Designing a minibinder for ribosomal protein uS5

The target is uS5, a protein of the small ribosomal subunit, from the Parcubacteria group. The binder has 67 residues.

Target sequence: MRRSRNPRQRKRQERSNTGGENLEQRVIQIDRVARVMRGGKRMSFRACVVVGNRQGKIGMGVKKGADVASAVQKASEQAKKYLQDIKLTPEGTIPHRVEQKYTAARILLKPAPEGSGIIAGGAMRPVLELAGIKNVIGKMLGSRNKINNVRATLEGLQQLKEPKIRNSKKDTSSQVKV

Starting binder: QRRRIRLSDFTKEQAKALLQAWEQGSEEGLLEIARRAGISDEVVRFKGDQYDAFNEVLVEFIDRELQ

Predicted starting complex, target first:
Amino acid sequence: MRRSRNPRQRKRQERSNTGGENLEQRVIQIDRVARVMRGGKRMSFRACVVVGNRQGKIGMGVKKGADVASAVQKASEQAKKYLQDIKLTPEGTIPHRVEQKYTAARILLKPAPEGSGIIAGGAMRPVLELAGIKNVIGKMLGSRNKINNVRATLEGLQQLKEPKIRNSKKDTSSQVKV
Amino acid sequence: QRRRIRLSDFTKEQAKALLQAWEQGSEEGLLEIARRAGISDEVVRFKGDQYDAFNEVLVEFIDRELQ
């Protein structure tokens, strides 16, 4: 009965991971990194990977490896380990404007109406896509460094607050006293 | 307007060889593979650094093939 939707522990069975998350990944950047060691120079490789389920879970990883494939795999594992939940509106946008800085990277995210799509440049776009945002405006206001902009975007998404509760739309949970 | 180097300019075998040359730091290998794909040295050098010129292509290739 392998069609069961009951998840068991996350094992590395490649494709039968059907209980929690349909995670997708995108490689954002690869770099060659020179290291000077005893006996000469040695190259290692760095990868930045973003992982998300398009339903409000998003994560990133930056790791080094002896080759590009190894670096990507390690970065992907890191991204999956540190998935974060973000607060989206039911309309598939963000509840409010945010600005976020990470080192010299600065980003701005603004809500956008239905049908707008993701209007964002560079490395912001795959983050927003994998997070499951359908309508948003994103701008890079500072450095265009891809890794730093991915980090800034992810941190900006974490600042999102719960959408406001509308009057009597449904019962709110019991309210804290005044 | 600007000539862009795209993954579609390369066969799968050429893209694998390009990644290998890139990992090895082989400028001559990168240029030779590009020439076989019809990409002139001048287009490659427009981007300044041969390793940077192929970075986006290799990212796309890795994303597609290595998952």

The target's site comprises strand residues Gln25 to Arg32 and Phe45, loop residue Asp67, and helix residues Val68, Ala69, Val72 and Lys146. The binder faces it with helices 1 and 4. Every structure and every effect on binding here is a computed prediction, not a measurement.

Each mutant is made from and compared with the reference, the best design so far, which is initially the starting binder. Substituted residues always belong to the binder, and the residues they touch belong to the target.

1. Problem: Leu58 in helix 4 grazes Ile30, and Gln67, in a loop, grazes Gln25. Is L58K+Q67E predicted to reduce binding? Solution: Yes, sharply. The mutant has no reliable placement on the target. A charged lysine may be unwelcome beside the target's nonpolar Ile30, though either substitution could be responsible.

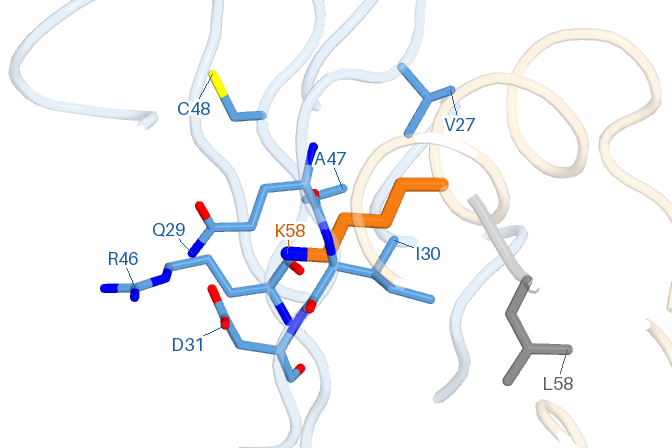
L58K laid onto the reference pose, with the old side chain gray, the new one orange, and target residues including Val27, Gln29 and Ile30 blue. In every panel, a dashed line is a polar contact in that particular model; the discussion ignores those that don't recur across predictions.

2. Problem: Trp22 in helix 1 rests against Ile30, Asp31, Arg32, Phe45 and Val68, while Asn55 in helix 4 hydrogen-bonds to the Ile30 backbone. Is the predicted effect of W22F+N55D beneficial, detrimental or neutral? Solution: Detrimental. Phe22 makes a backbone hydrogen bond with Arg32 but loses Asp31, and Asp55 has no lasting contact. Aspartate lacks asparagine's hydrogen-bond donor and may be repelled by the target's Asp31, so both substitutions could contribute.

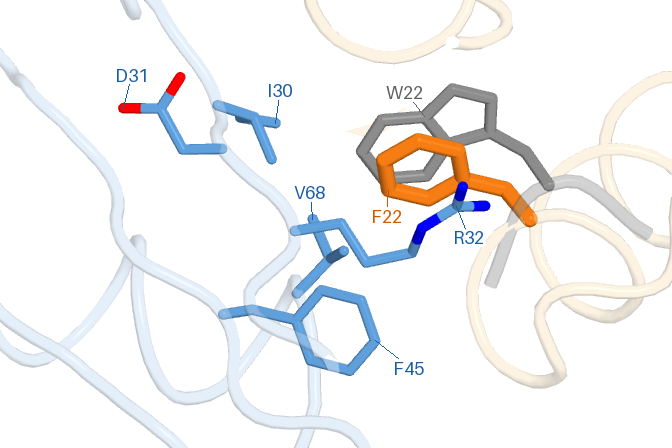
W22F with the target's Ile30, Asp31, Arg32, Phe45 and Val68.

3. Problem: Next to Trp22 and its broad patch, Glu23 lies against Phe45 and Val68 and hydrogen-bonds to the Val68 backbone. Is W22F+E23K predicted to bind better than, worse than or the same as the reference? Solution: Far worse. No dependable complex emerges. Lysine cannot accept a backbone hydrogen bond as glutamate can, which may compound the effect of a smaller ring at 22.

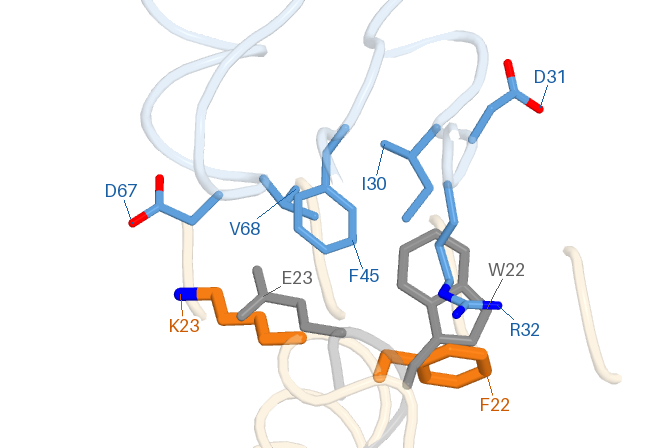
W22F+E23K laid onto the reference pose, near the target's Arg32, Phe45 and Val68.

4. Problem: Glu23 hydrogen-bonds to the Val68 backbone, and Asp63 in helix 4 does the same with Val27 while touching Arg26. True or false: E23Y+D63V is expected to outperform the reference. Solution: False, it is predicted to fall far behind. Its docking is uncertain, plausibly because polar anchors on both helices are replaced at once.

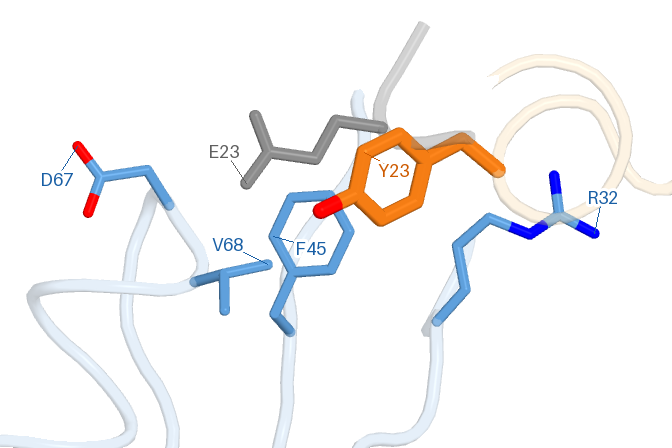
E23Y with the target's Arg32, Phe45, Asp67 and Val68.

5. Problem: Glu23 touches Phe45 and Val68, and Leu58 just reaches Ile30. Is E23L+L58I worth pursuing for binding? Solution: No, predicted binding is much worse. The model finds no convincing arrangement. Leucine matches those nonpolar neighbors but cannot make glutamate's hydrogen bond, a possible cause that cannot be separated from L58I.

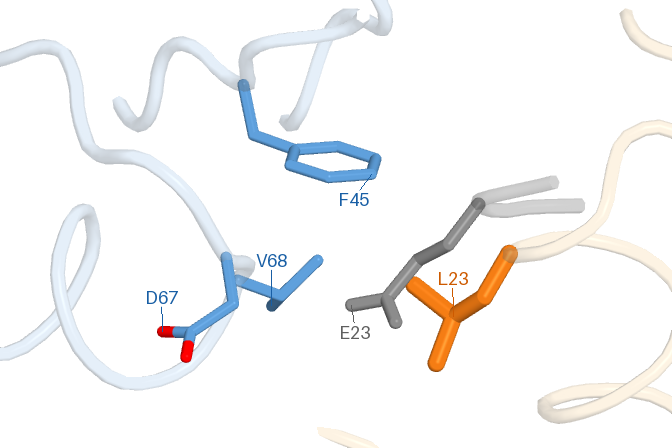
E23L with the target's Phe45, Asp67 and Val68.

6. Problem: Leu19 in helix 1 leans on Val68, and Gln67 brushes Gln25. Is L19I+Q67E predicted to reduce binding? Solution: Yes, greatly. The binder's position becomes unclear. Isoleucine branches closer to the backbone and may fit Val68 less well, but Q67E also appeared in mutant 1 and remains a suspect.

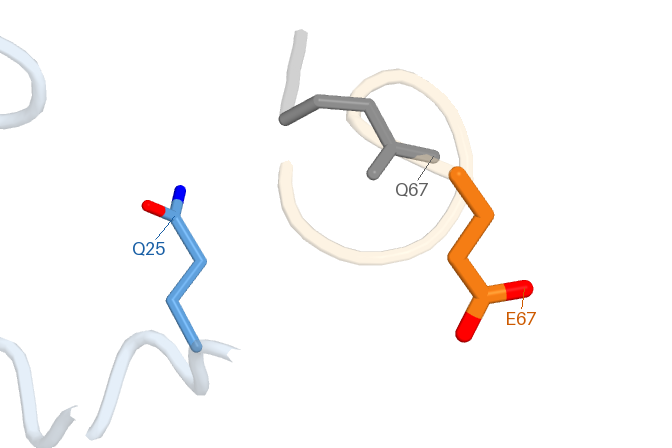
Q67E laid onto the reference pose, beside the target's Gln25.

7. Problem: Glu23 contacts Phe45 and Val68, and Ile62 in helix 4 sits against Ile30 and Val68. Is E23Y+I62M predicted to be beneficial, detrimental or neutral? Solution: Strongly detrimental. There is no trustworthy model of the complex. With mutant 4, this suggests that a bulky ring is a poor substitute for Glu23, although the longer methionine may also matter.

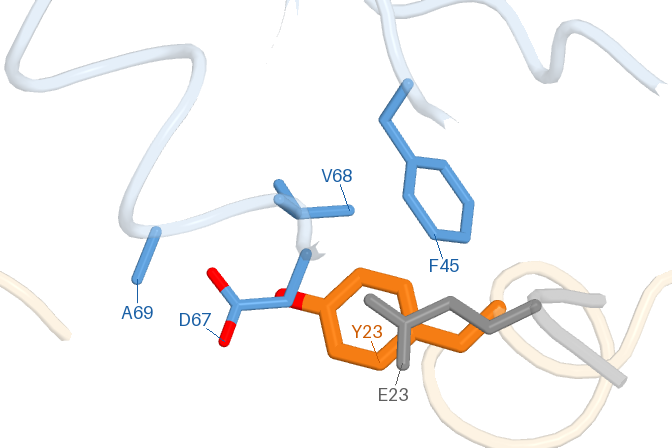
E23Y with the target's Phe45, Asp67, Val68 and Ala69.

8. Problem: Ile62 meets Ile30 and Val68, while Asp63 touches Arg26 and bonds to the Val27 backbone. Is predicted binding better, worse or the same with I62Y+D63I? Solution: Much worse. The mutant finds no clear seat on the target. Tyrosine may crowd the nonpolar patch, and the isoleucine side chain cannot form a hydrogen bond.

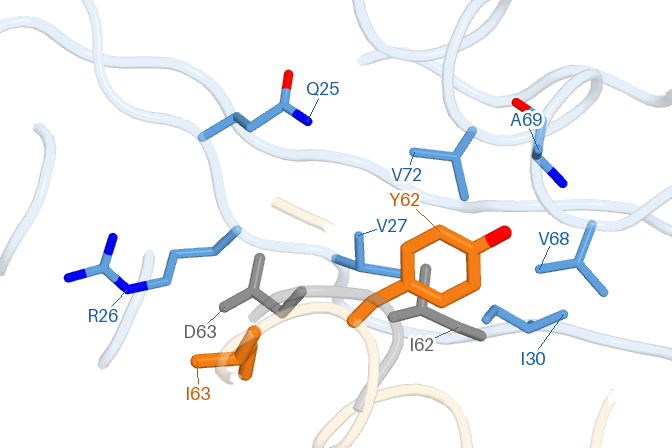
I62Y+D63I with the target's Arg26, Val27, Ile30, Val68 and Val72.

9. Problem: Leu19 and Trp22 both contact Val68, with the tryptophan also covering Ile30 to Arg32 and Phe45. True or false: L19V+W22E is expected to outperform the reference. Solution: False, it is predicted to do far worse. No binding mode stands out. Both substitutions remove nonpolar surface, and glutamate probably places a charge on a largely greasy patch.

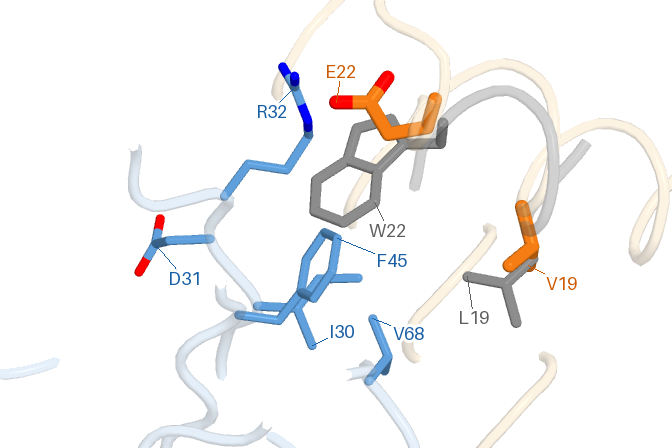
L19V+W22E laid onto the reference pose, near the target's Ile30, Arg32, Phe45 and Val68.

10. Problem: Leu19 touches Val68, while Glu56 in helix 4 has no regular partner on the target. Is L19F+E56M worth pursuing? Solution: No, it is predicted to bind far worse. Its placement is unresolved, leaving no contacts to explain the loss. Phenylalanine may be too bulky beside Val68, but E56M could contribute.

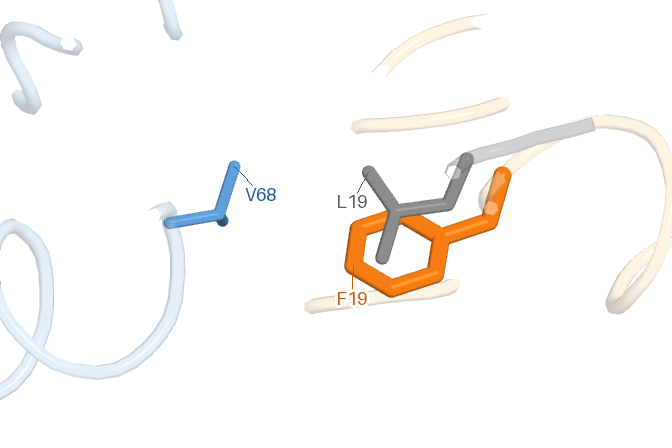
L19F beside the target's Val68.

11. Problem: Gln1, in the opening loop, makes no sustained target contact, while Asp63 touches Arg26 and hydrogen-bonds to the Val27 backbone. Is Q1P+D63N predicted to reduce binding? Solution: No, it is predicted to increase it, and this mutant becomes the reference. Asn63 keeps both interactions and also packs against Val27, while Pro1 stays clear of the target. A neutral amide that can both donate and accept hydrogen bonds may suit the strand edge better, though its effect is not isolated from Q1P.

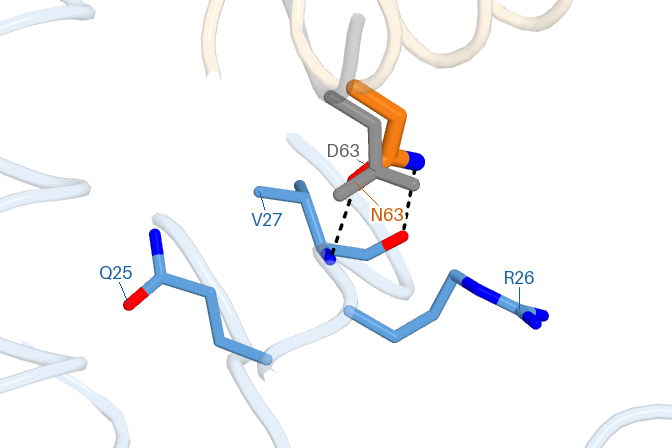
D63N with the target's Gln25, Arg26 and Val27.

12. Problem: In the new reference, Tyr51 in helix 4 packs against Arg32 and hydrogen-bonds to it, and Asn55 bonds to the Ile30 backbone. Is Y51F+N55R predicted to be beneficial, detrimental or neutral? Solution: Beneficial, so both substitutions join the reference. Phe51 gives up the hydrogen bond but keeps the packing. Arg55 retains the Ile30 bond and adds a salt bridge to Asp31. That charge pairing is a likely source of the gain, consistent with the poorer showing of aspartate at 55, though Y51F may help too.

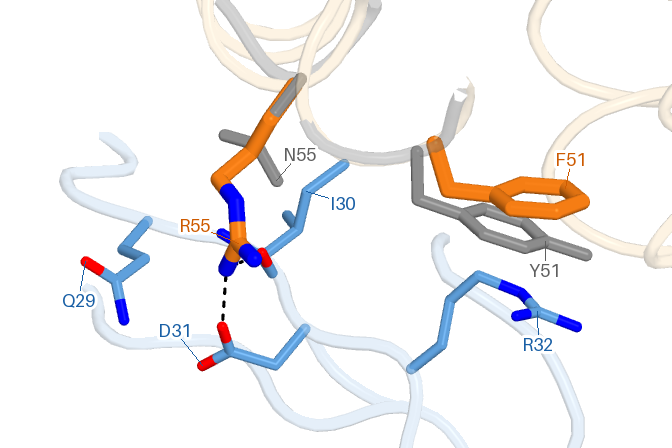
Y51F+N55R with the target's Gln29, Ile30, Asp31 and Arg32.

13. Problem: Trp22 covers its usual patch and now makes a backbone hydrogen bond with Arg32, while Glu23 contacts Phe45 and Val68. Is W22F+E23D predicted to be better, worse or the same? Solution: Far worse. Phe22 loses Ile30, Asp31 and the Arg32 bond. Asp23 keeps the Val68 backbone bond but trades its packing partners for Asp67. The target's Ile30 also loses the binder's Ile62, though it gains packing from Arg55. Shortening two neighboring side chains probably loosens the fit of helix 1.

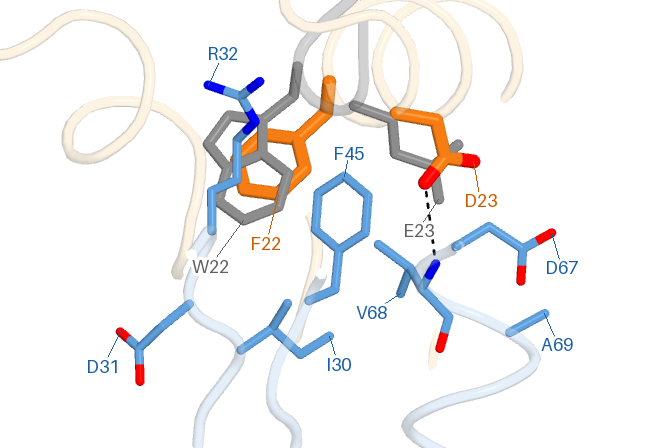
W22F+E23D with the target's Ile30, Arg32, Phe45, Asp67 and Val68.

14. Problem: Glu23 packs against Phe45 and Val68 and bonds to the Val68 backbone, while Arg64 in helix 4 has no persistent target contact. True or false: E23D+R64K is expected to outperform the reference. Solution: False, it is predicted to underperform. Lys64 likewise has no partner. Asp23 keeps glutamate's contacts but sits close to the target's Asp67, where like charges may repel. The binder's Trp22 also loses Asp31, and its Ile62 loses Ile30.

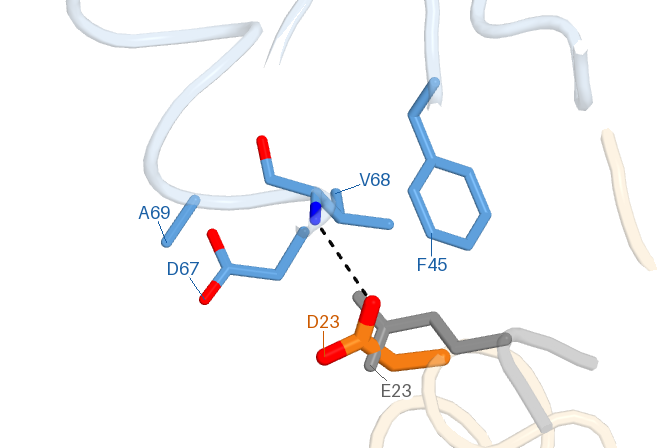
E23D with the target's Phe45, Asp67, Val68 and Ala69.

15. Problem: Leu19 rests on Val68, and Asn63 lies along Arg26 and Val27, bonding to the Val27 backbone. Is L19V+N63R worth pursuing? Solution: No, predicted binding is much weaker. Val19 no longer holds Val68. Arg63 keeps asparagine's contacts but brings positive charge close to Arg26. Lost packing and repulsion seem to outweigh new contacts from the binder's Leu58 to Ile30 and its Ile62 to Val68.

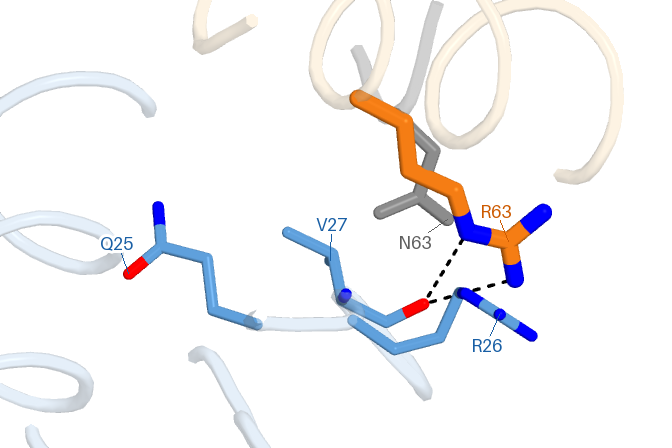
N63R with the target's Gln25, Arg26 and Val27.

16. Problem: In the current reference, Glu56 forms a salt bridge with Lys146, and Ile62 packs against Ile30. Is E56Q+I62V predicted to reduce binding? Solution: No, predicted binding holds about level, and the reference stays. Gln56 only skims Lys146, and Val62 lightly touches Val27, Val68 and Val72. Neither original contact appears essential, although the two substitutions could offset each other.

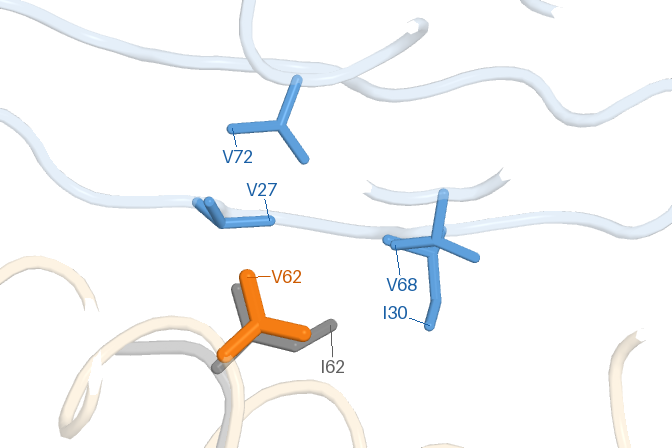
I62V with the target's Val27, Ile30, Val68 and Val72.

17. Problem: Trp22 spans Ile30 to Arg32, Phe45 and Val68, while Val43 in helix 3 has no stable contact with the target. Is W22F+V43L predicted to be beneficial, detrimental or neutral? Solution: Detrimental. Phe22 loses Asp31 but keeps its other contacts, Leu43 stays off the target, and the binder's Ile62 gains Val68. Every mutant with W22F has fallen behind, suggesting that the larger ring fills this patch better, though Leu43 could affect the binder's fold.

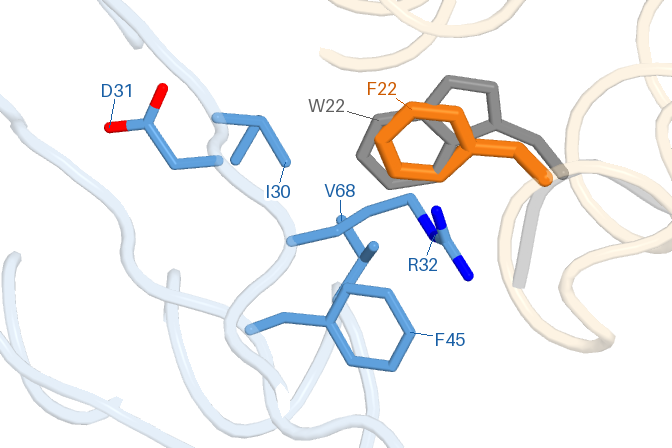
W22F with the target's Ile30, Asp31, Arg32, Phe45 and Val68.

The best design overall is mutant 12, which carries Q1P+Y51F+N55R+D63N. It has a confidently modelled interface and is predicted to bind far better than the starting binder.

Final binder: PRRRIRLSDFTKEQAKALLQAWEQGSEEGLLEIARRAGISDEVVRFKGDQFDAFREVLVEFINRELQ

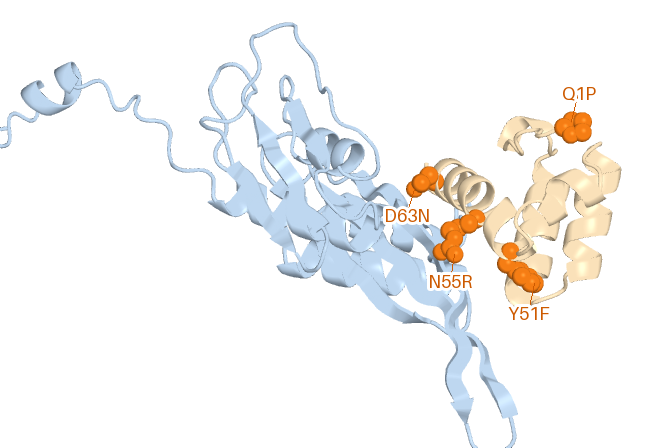
The final complex, with the target pale blue, the binder pale orange and the side chains changed from the start as orange spheres.

What does this target want from a binder? On helix 1, the predictions favor nonpolar Leu19 against the target's Val68, the large ring of Trp22 across Ile30 to Arg32, Phe45 and Val68, and Glu23 as a long hydrogen-bond acceptor for the Val68 backbone. Every mutant that altered one of these fared worse, although each carried a second substitution.

On helix 4, they favor an aromatic ring at 51 against the target's Arg32, arginine at 55 to reach Asp31 and the Ile30 backbone, and neutral, polar asparagine at 63 for the Val27 backbone. The binder's Val59 supplies nonpolar packing against Val27, Gln29 and Ile30, and its Leu66 meets Gln25, but neither was varied. Position 62 appears to suit a compact branched side chain, isoleucine or valine, and the salt bridge from the binder's Glu56 to the target's Lys146 seems optional.

The predictions argue against shrinking Trp22, placing bulky rings at 19, 23 or 62, and using nonpolar side chains at 23 or 63. They also disfavor bringing like charges together, as with aspartate at 55 near the target's Asp31, aspartate at 23 near its Asp67, or arginine at 63 near its Arg26.